# Shaping a nanobody against a Kerstersia DUF3617 family protein

The site on this DUF3617 family protein from Kerstersia posed a problem of fit. It was lined mostly with methionine, branched aliphatic and aromatic side chains, leaving little opportunity for charge pairing. A binder had to cover that greasy surface while satisfying the backbone polar groups around it. All structures and outcomes here were computed, with each design judged at its predicted interface, and none was measured.

Target sequence: MKLSQFAVAASLAVLSSQGQAAQYPFADLQAFQGLENGLWHWTMTTQPRQPVIPDQDQRRCVDIARSLERAMQEIQKNAPQCAIQVQSDTAERAELSSQCPAMQIMPGIAVPAMQISYLVQRLGKNEIQVVATAPNFLTGSGNLSFRHQAQRLGACPQQ

Starting nanobody (VHH): QVQLVESGGGLVQAGGSLRLSCAASGFDSYIPYIRWYRQAPGKEREWVAAINSSGGSTYYADSVKGRFTISRDNAKNTVYLQMNSLKPEDTAVYYCNVLSLSGFLMPVQYWGQGTQVTVSA

Numbering runs sequentially along each chain rather than following an antibody scheme. Residues belong to the nanobody unless marked as the target's.

In the starting model, CDR3 supplied most of the interface, including backbone hydrogen bonds from Gly103, Phe104 and Gln109 to target His148, Tyr118 and Asn78, respectively. Tyr33, Trp47 and Tyr59 gathered around target Met106. This nanobody served as the first lead.

## Design 1

Tyr33Gly + Ile34Phe + Ser53Gly + Leu99Ile, compared with the current lead, was predicted to reduce affinity sharply. No reliable pose emerged. Tyr33 in CDR1 had covered target Ile105 and Met106, while Leu99 in CDR3 met target Met103 and Ile105. The other edited positions had no steady contact. Removing the ring and moving the leucine's branch point may have undermined this patch.

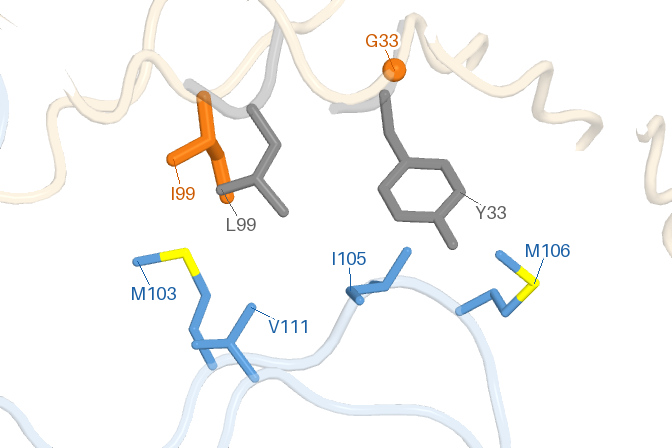
Leu99Ile and Tyr33Gly laid onto the earlier pose near target Met103, Ile105 and Met106, with old side chains gray, new ones orange and target residues blue. Only one of the repeated predictions is pictured each time, with dashes for its possible hydrogen bonds; only those that persist from model to model count as bonds in the text.

## Design 2

The predicted effect of Gly26Tyr + Pro107Leu on affinity was beneficial, and this became the current lead. Pro107 in CDR3 had touched target Cys100 and Met103 and made a backbone hydrogen bond to target Gln81. Leucine gave up that bond but packed against target Met103, Val111 and Phe137, while Gln109 lost contact with target Met103. Position 26 stayed off the interface, so leucine's longer nonpolar reach was the likelier cause.

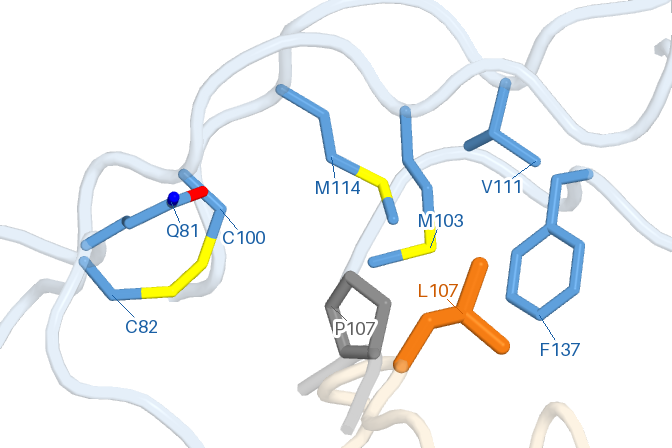
Pro107Leu with target Gln81, Met103, Val111 and Phe137.

## Design 3

Tyr30Met + Leu105Trp was expected to lower affinity greatly, and the complex could not be modelled with confidence. Tyr30 in CDR1 had rested on target Val52, Ile53 and Leu138. Leu105 in CDR3 had sat among target Ile116, Ala132, Thr133, Leu144 and Phe146, where an indole may have been hard to accommodate.

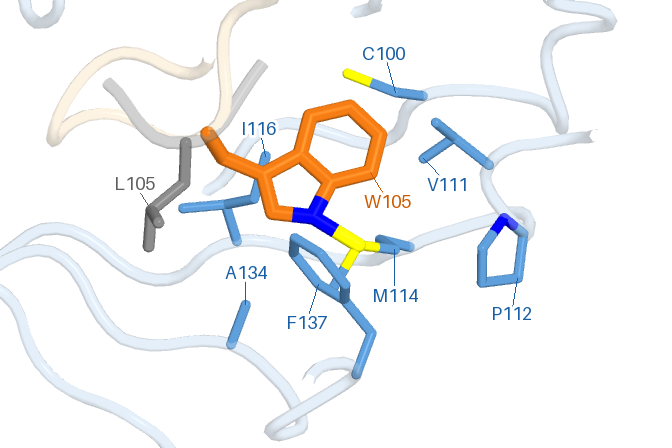
Leu105Trp with target Met114, Ile116, Ala134 and Phe137.

## Design 4

Against the current lead, Leu99Arg + Leu101Val was predicted to weaken binding severely. The pose became uncertain. Arginine brought charge to a position facing target Met103 and Ile105, and valine shortened the CDR3 side chain that had reached target Phe137 and Phe146. Either could have spoiled the hydrophobic packing.

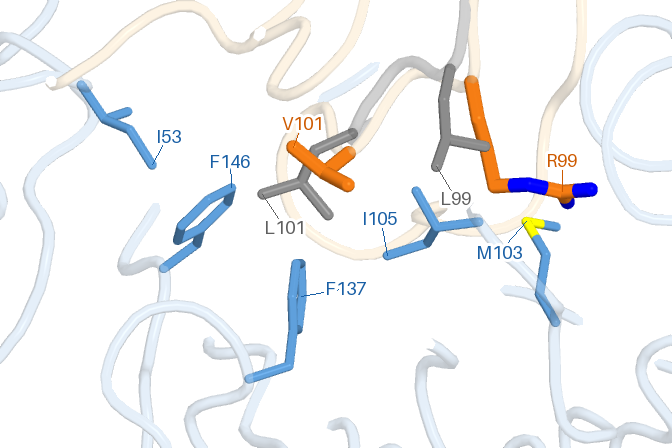
Leu101Val and Leu99Arg laid onto the earlier pose, with target Met103, Ile105, Phe137 and Phe146.

## Design 5

The computed effect of Tyr26Ile + Tyr59Glu on affinity was detrimental. Tyr59 in CDR2 had packed on target Met106 and Ile109, but glutamate kept only the methionine contact. Position 26 still had no steady partner, which suggested that a carboxylate covered this nonpolar patch less well than a ring.

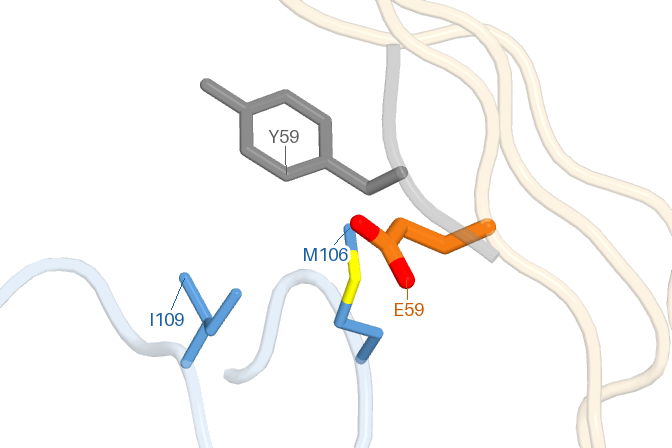
Tyr59Glu beside target Met106 and Ile109.

## Design 6

Ser29Asn + Tyr33Asp + Ser53Met + Leu101Asp was expected to cut affinity steeply. No dependable pose was found. Neither serine had made steady contact, but the aspartates replaced side chains lying against target Ile105, Met106, Phe137 and Phe146. Stripping water from carboxylates without offering them partners was a plausible cost.

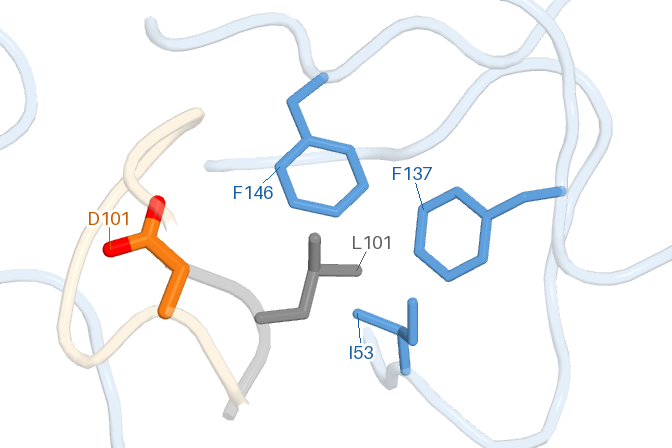
Leu101Asp laid onto the earlier pose, near target Ile53, Phe137 and Phe146.

## Design 7

Ser53Phe + Tyr59Arg + Ser102Glu + Leu107Ile was predicted to leave affinity far below the current lead's. Tyr59 lost the ring that had met target Met106 and Ile109, and position 107 changed shape beside target Met103, Val111 and Phe137. Ser102 had only grazed target Phe146, and Ser53 had no steady contact. Without a trustworthy pose, the cause remained open.

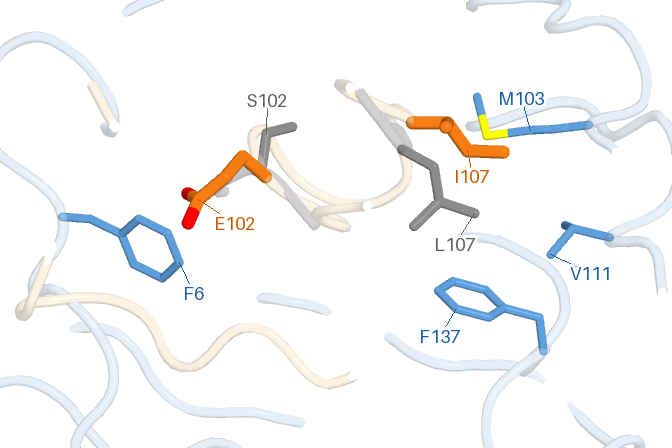
Leu107Ile and Ser102Glu laid onto the earlier pose, with target Met103, Val111 and Phe137.

## Design 8

For Leu105Tyr + Leu107Val, the modelled effect on affinity was unfavorable. Tyrosine kept most of leucine's neighbors, added target Ala134 and Phe137, and hydrogen bonded to the backbone of target Leu144. However, valine retained only target Met103. The pose shifted, and Leu101, Phe104 and Met106 lost packing on target Phe146, Tyr118 and Cys82, respectively. Local gains apparently could not pay for losses along the loop.

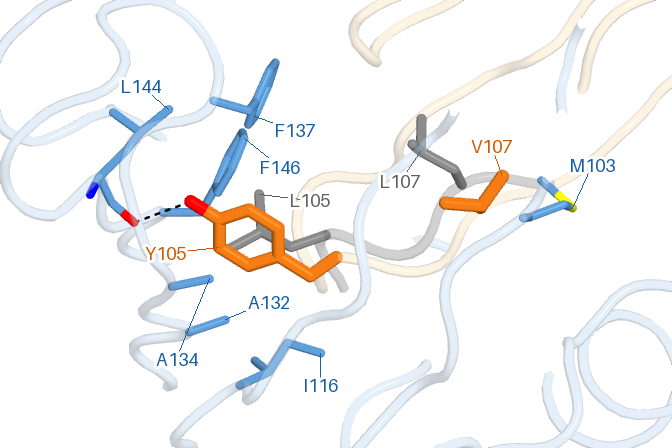
Leu105Tyr and Leu107Val with target Met103, Ile116, Phe137, Leu144 and Phe146.

## Design 9

Tyr30His + Phe104Ile + Leu105Phe + Leu107Asn was expected to lower affinity drastically. It yielded no credible pose. Every edit altered a packing residue: Phe104 lost the ring that had lain on target Tyr118, position 105 grew bulkier, and positions 30 and 107 became more polar against nonpolar partners. Their effects could not be separated.

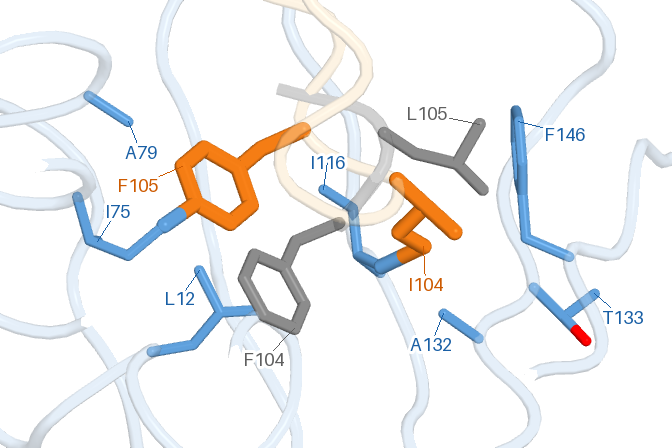
Leu105Phe and Phe104Ile with target Ile75, Ile116, Ala132 and Phe146.

## Design 10

Relative to the current lead, Tyr33Ser + Leu101Met was predicted to reduce affinity. The nanobody adopted a different pose. Position 33 left target Ile105 and Met106 to touch target Pro54 and hydrogen bond with target Gln56. Position 101 exchanged target Phe137 and Phe146 for target Trp42, Gln56 and Gln58, plus a backbone bond to target Arg60. The original pair may have helped fix the orientation.

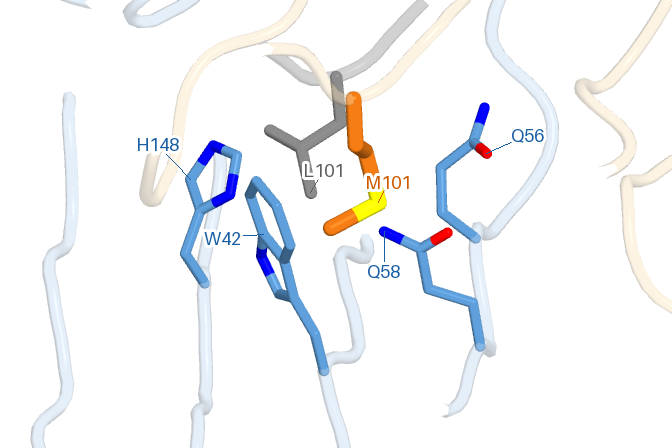
Leu101Met with the old binder laid onto the new pose, near target Trp42, Gln56 and Gln58.

## Design 11

No appreciable effect on affinity was expected from Tyr26Gly + Ser29Gly + Asn52Ser + Leu105Gly, and the current lead stayed. Positions 26, 29 and 52 lacked steady contacts before and after. Glycine at 105 abandoned leucine's extensive packing and merely brushed target Met114, Ile116, Ala134 and Phe146, while Met106 gained target Ile116. Despite its many neighbors, Leu105 seemed dispensable.

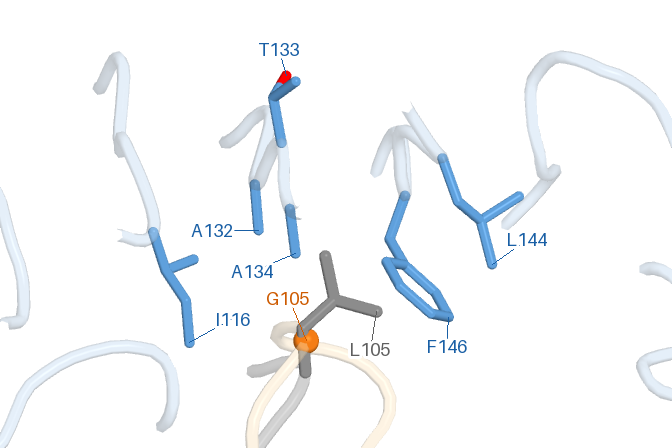
Leu105Gly with target Ile116, Ala132, Leu144 and Phe146.

## Design 12

Tyr26Glu + Asp28Glu + Tyr33Arg + Leu105Val was expected to lower affinity heavily. No pose was convincing. Positions 26 and 28 had been off the interface, whereas arginine put charge where Tyr33 had covered target Ile105 and Met106. Valine's beta branching might also have constrained CDR3 near target Ile116 and Phe146.

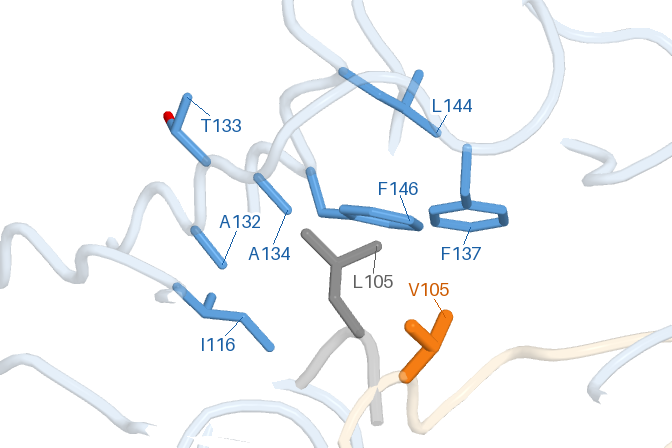
Leu105Val with target Ile116, Ala132, Leu144 and Phe146.

## Design 13

Tyr30Leu + Pro32Leu + Ser54Leu + Met106Pro, compared with the current lead, was predicted to enhance affinity, and all were carried forward. Leu30 kept only target Ile53, but previously idle positions 32 in CDR1 and 54 in CDR2 now reached target Phe137 and Val52, respectively. In CDR3, position 106 traded target Cys82 and Cys100 for target Tyr24, Ile75 and Ile116. Ala50, Tyr59 and Leu105 lost some packing. Wider hydrophobic coverage or a stiffer CDR3 could have explained the gain, with no edit isolated.

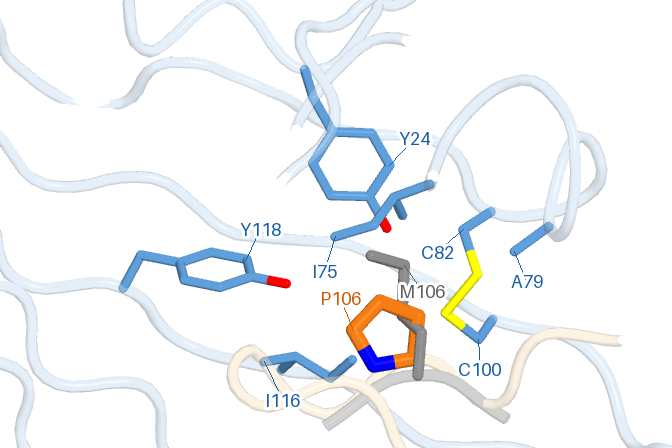
Met106Pro with target Tyr24, Ile75, Cys82, Cys100 and Ile116.

## Design 14

The predicted effect of Asp28Thr + Leu105Gly on affinity was beneficial, making this the current lead. Position 28 remained off the interface, and glycine again barely met target Ile116 and Phe146. Elsewhere, Phe104 gained target Met72, and Ala50 and Tyr59 recovered target Met106 and Ile109, respectively. Arg35 lost its bond to the backbone of target Gln104, and Pro106 left target Tyr24. Glycine may have let the loop settle beside the new proline, although removing the aspartate's charge could also have mattered.

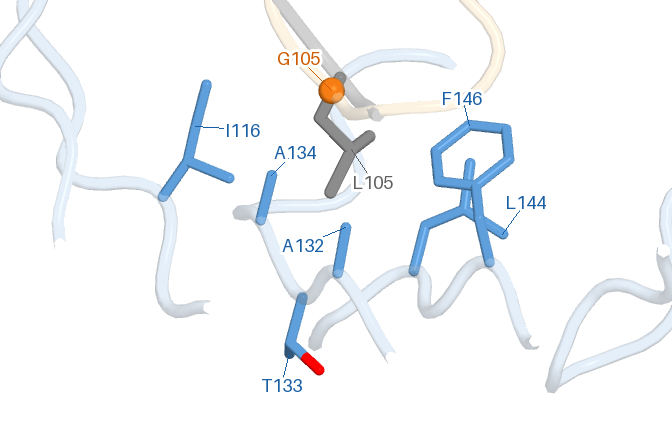
Leu105Gly with target Ile116, Ala132, Ala134 and Phe146.

## Design 15

Val108Thr + Gln109Ser was expected to leave affinity intact, and was not adopted. Threonine, similar in shape to valine, kept the CDR3 contacts with target Ile75 and Asn78. Serine preserved the hydrogen bond to target Asn78, which joined backbone to backbone and so needed no particular side chain.

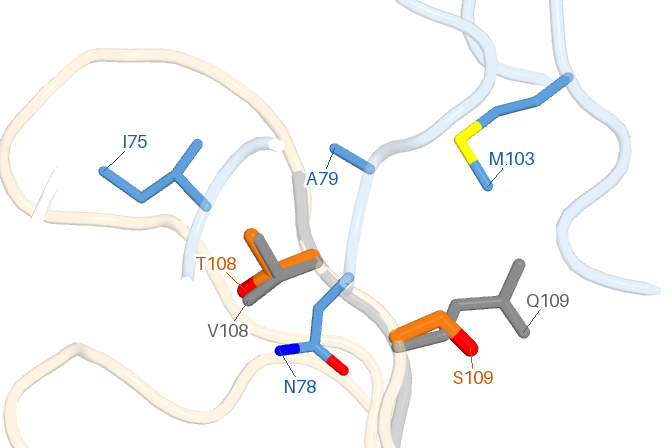
Val108Thr and Gln109Ser with target Ile75, Asn78 and Ala79.

## Design 16

Compared with the current lead, Ser102Pro + Phe104Tyr was predicted to reduce affinity sharply. Position 102 lost target Ile75. Tyrosine kept target Ile75 and the backbone bond to target Tyr118, but lost phenylalanine's packing on target Met72, Val130 and His148. Pro106 gained target Cys100. The hydroxyl may have fitted poorly, or the proline at 102 may have distorted the loop.

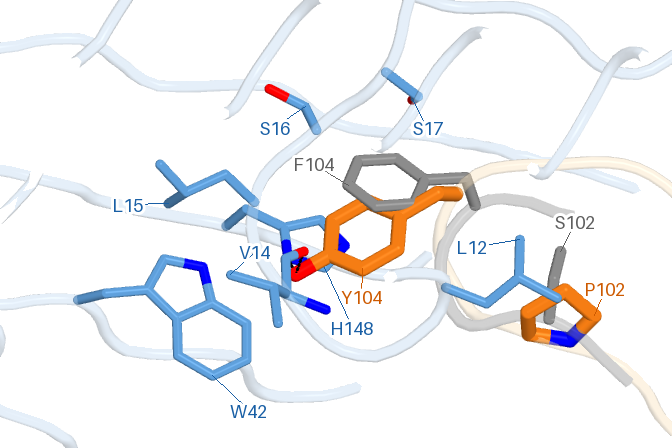
Phe104Tyr and Ser102Pro with target Leu12, Leu15, Trp42 and His148.

## Design 17

The computed effect of Leu101Gln + Ser102Trp + Val108Ala + Tyr110Val on affinity was strongly detrimental. Glutamine lost target Phe137 and only skimmed target Ala134 and Phe146. Alanine exchanged target Ile75 and Asn78 for target Ala79, and valine hardly reached target Asn78. Tryptophan added target Glu74 and Leu54 gained target Leu138, but the pose shifted, taking Phe104 off target Met72 and both Phe104 and Pro106 off target Ile75. CDR3 appeared to have been unseated.

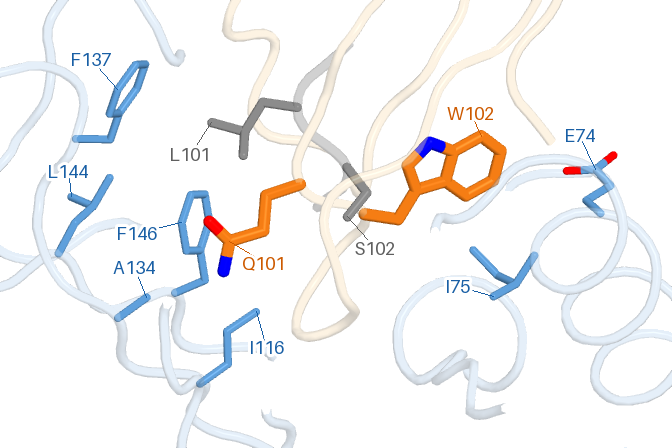
Ser102Trp and Leu101Gln with target Glu74, Ile75, Phe137 and Phe146.

## Design 18

Ser102Asp + Tyr110Phe was expected to leave affinity essentially unchanged, and the current lead stayed. Aspartate still touched target Ile75, and phenylalanine still packed on target Asn78, suggesting that the tyrosine hydroxyl was unnecessary. Ala50 and Tyr59 lost contact with target Met106 and Ile109, respectively, without an evident net cost.

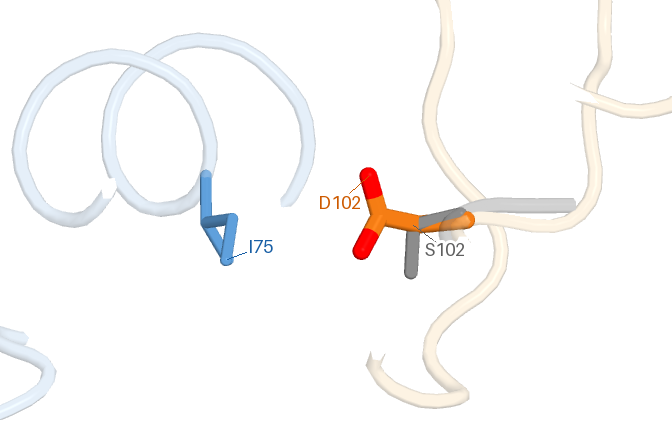
Ser102Asp beside target Ile75.

## The overall best design

Design 14 finished best, with a confidently modelled interface and far better predicted binding than the start. It carried Gly26Tyr + Asp28Thr + Tyr30Leu + Pro32Leu + Ser54Leu + Leu105Gly + Met106Pro + Pro107Leu.

Final nanobody: QVQLVESGGGLVQAGGSLRLSCAASYFTSLILYIRWYRQAPGKEREWVAAINSLGGSTYYADSVKGRFTISRDNAKNTVYLQMNSLKPEDTAVYYCNVLSLSGFGPLVQYWGQGTQVTVSA

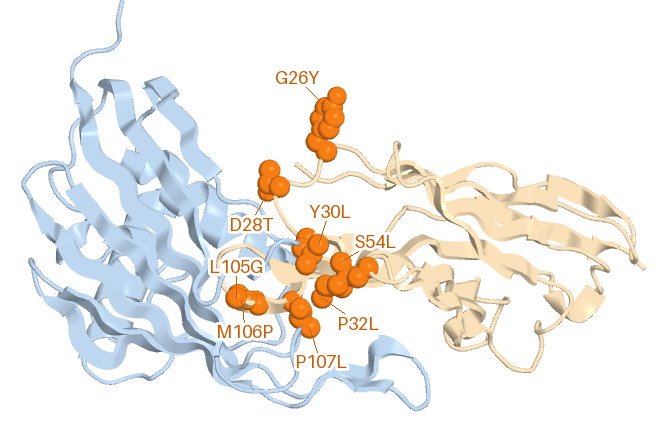
The final complex, with the target pale blue, the nanobody pale orange and side chains that differ from the start as orange spheres.

## What this target wants from a binder

The predictions favored a well-seated, largely hydrophobic CDR3: Leu99 on target Met103 and Ile105, Leu101 on target Phe137 and Phe146, Phe104 among target Met72, Ile75, Val130 and His148, and Leu107 against target Met103, Val111 and Phe137. Glycine at 105 and proline at 106 suited the best model, which retained backbone bonds from positions 103, 104 and 109.

Outside CDR3, they favored aromatic Tyr33, Trp47 and Tyr59 around target Met106, with Arg35 bonding to the backbone of target Ile105. Leucines at 30, 32 and 54 extended coverage over target Val52, Ile53 and Phe137. Modest substitutions were tolerated at 108 to 110, as was aspartate at 102.

The predictions disfavored charge at 33, 59, 99 and 101, aromatic bulk or valine at 105, and beta-branched or polar replacements for Leu107. Every design that altered Tyr33, Leu101 or Phe104 fell behind. Because edits always came in combination, these preferences remained inferences about individual positions.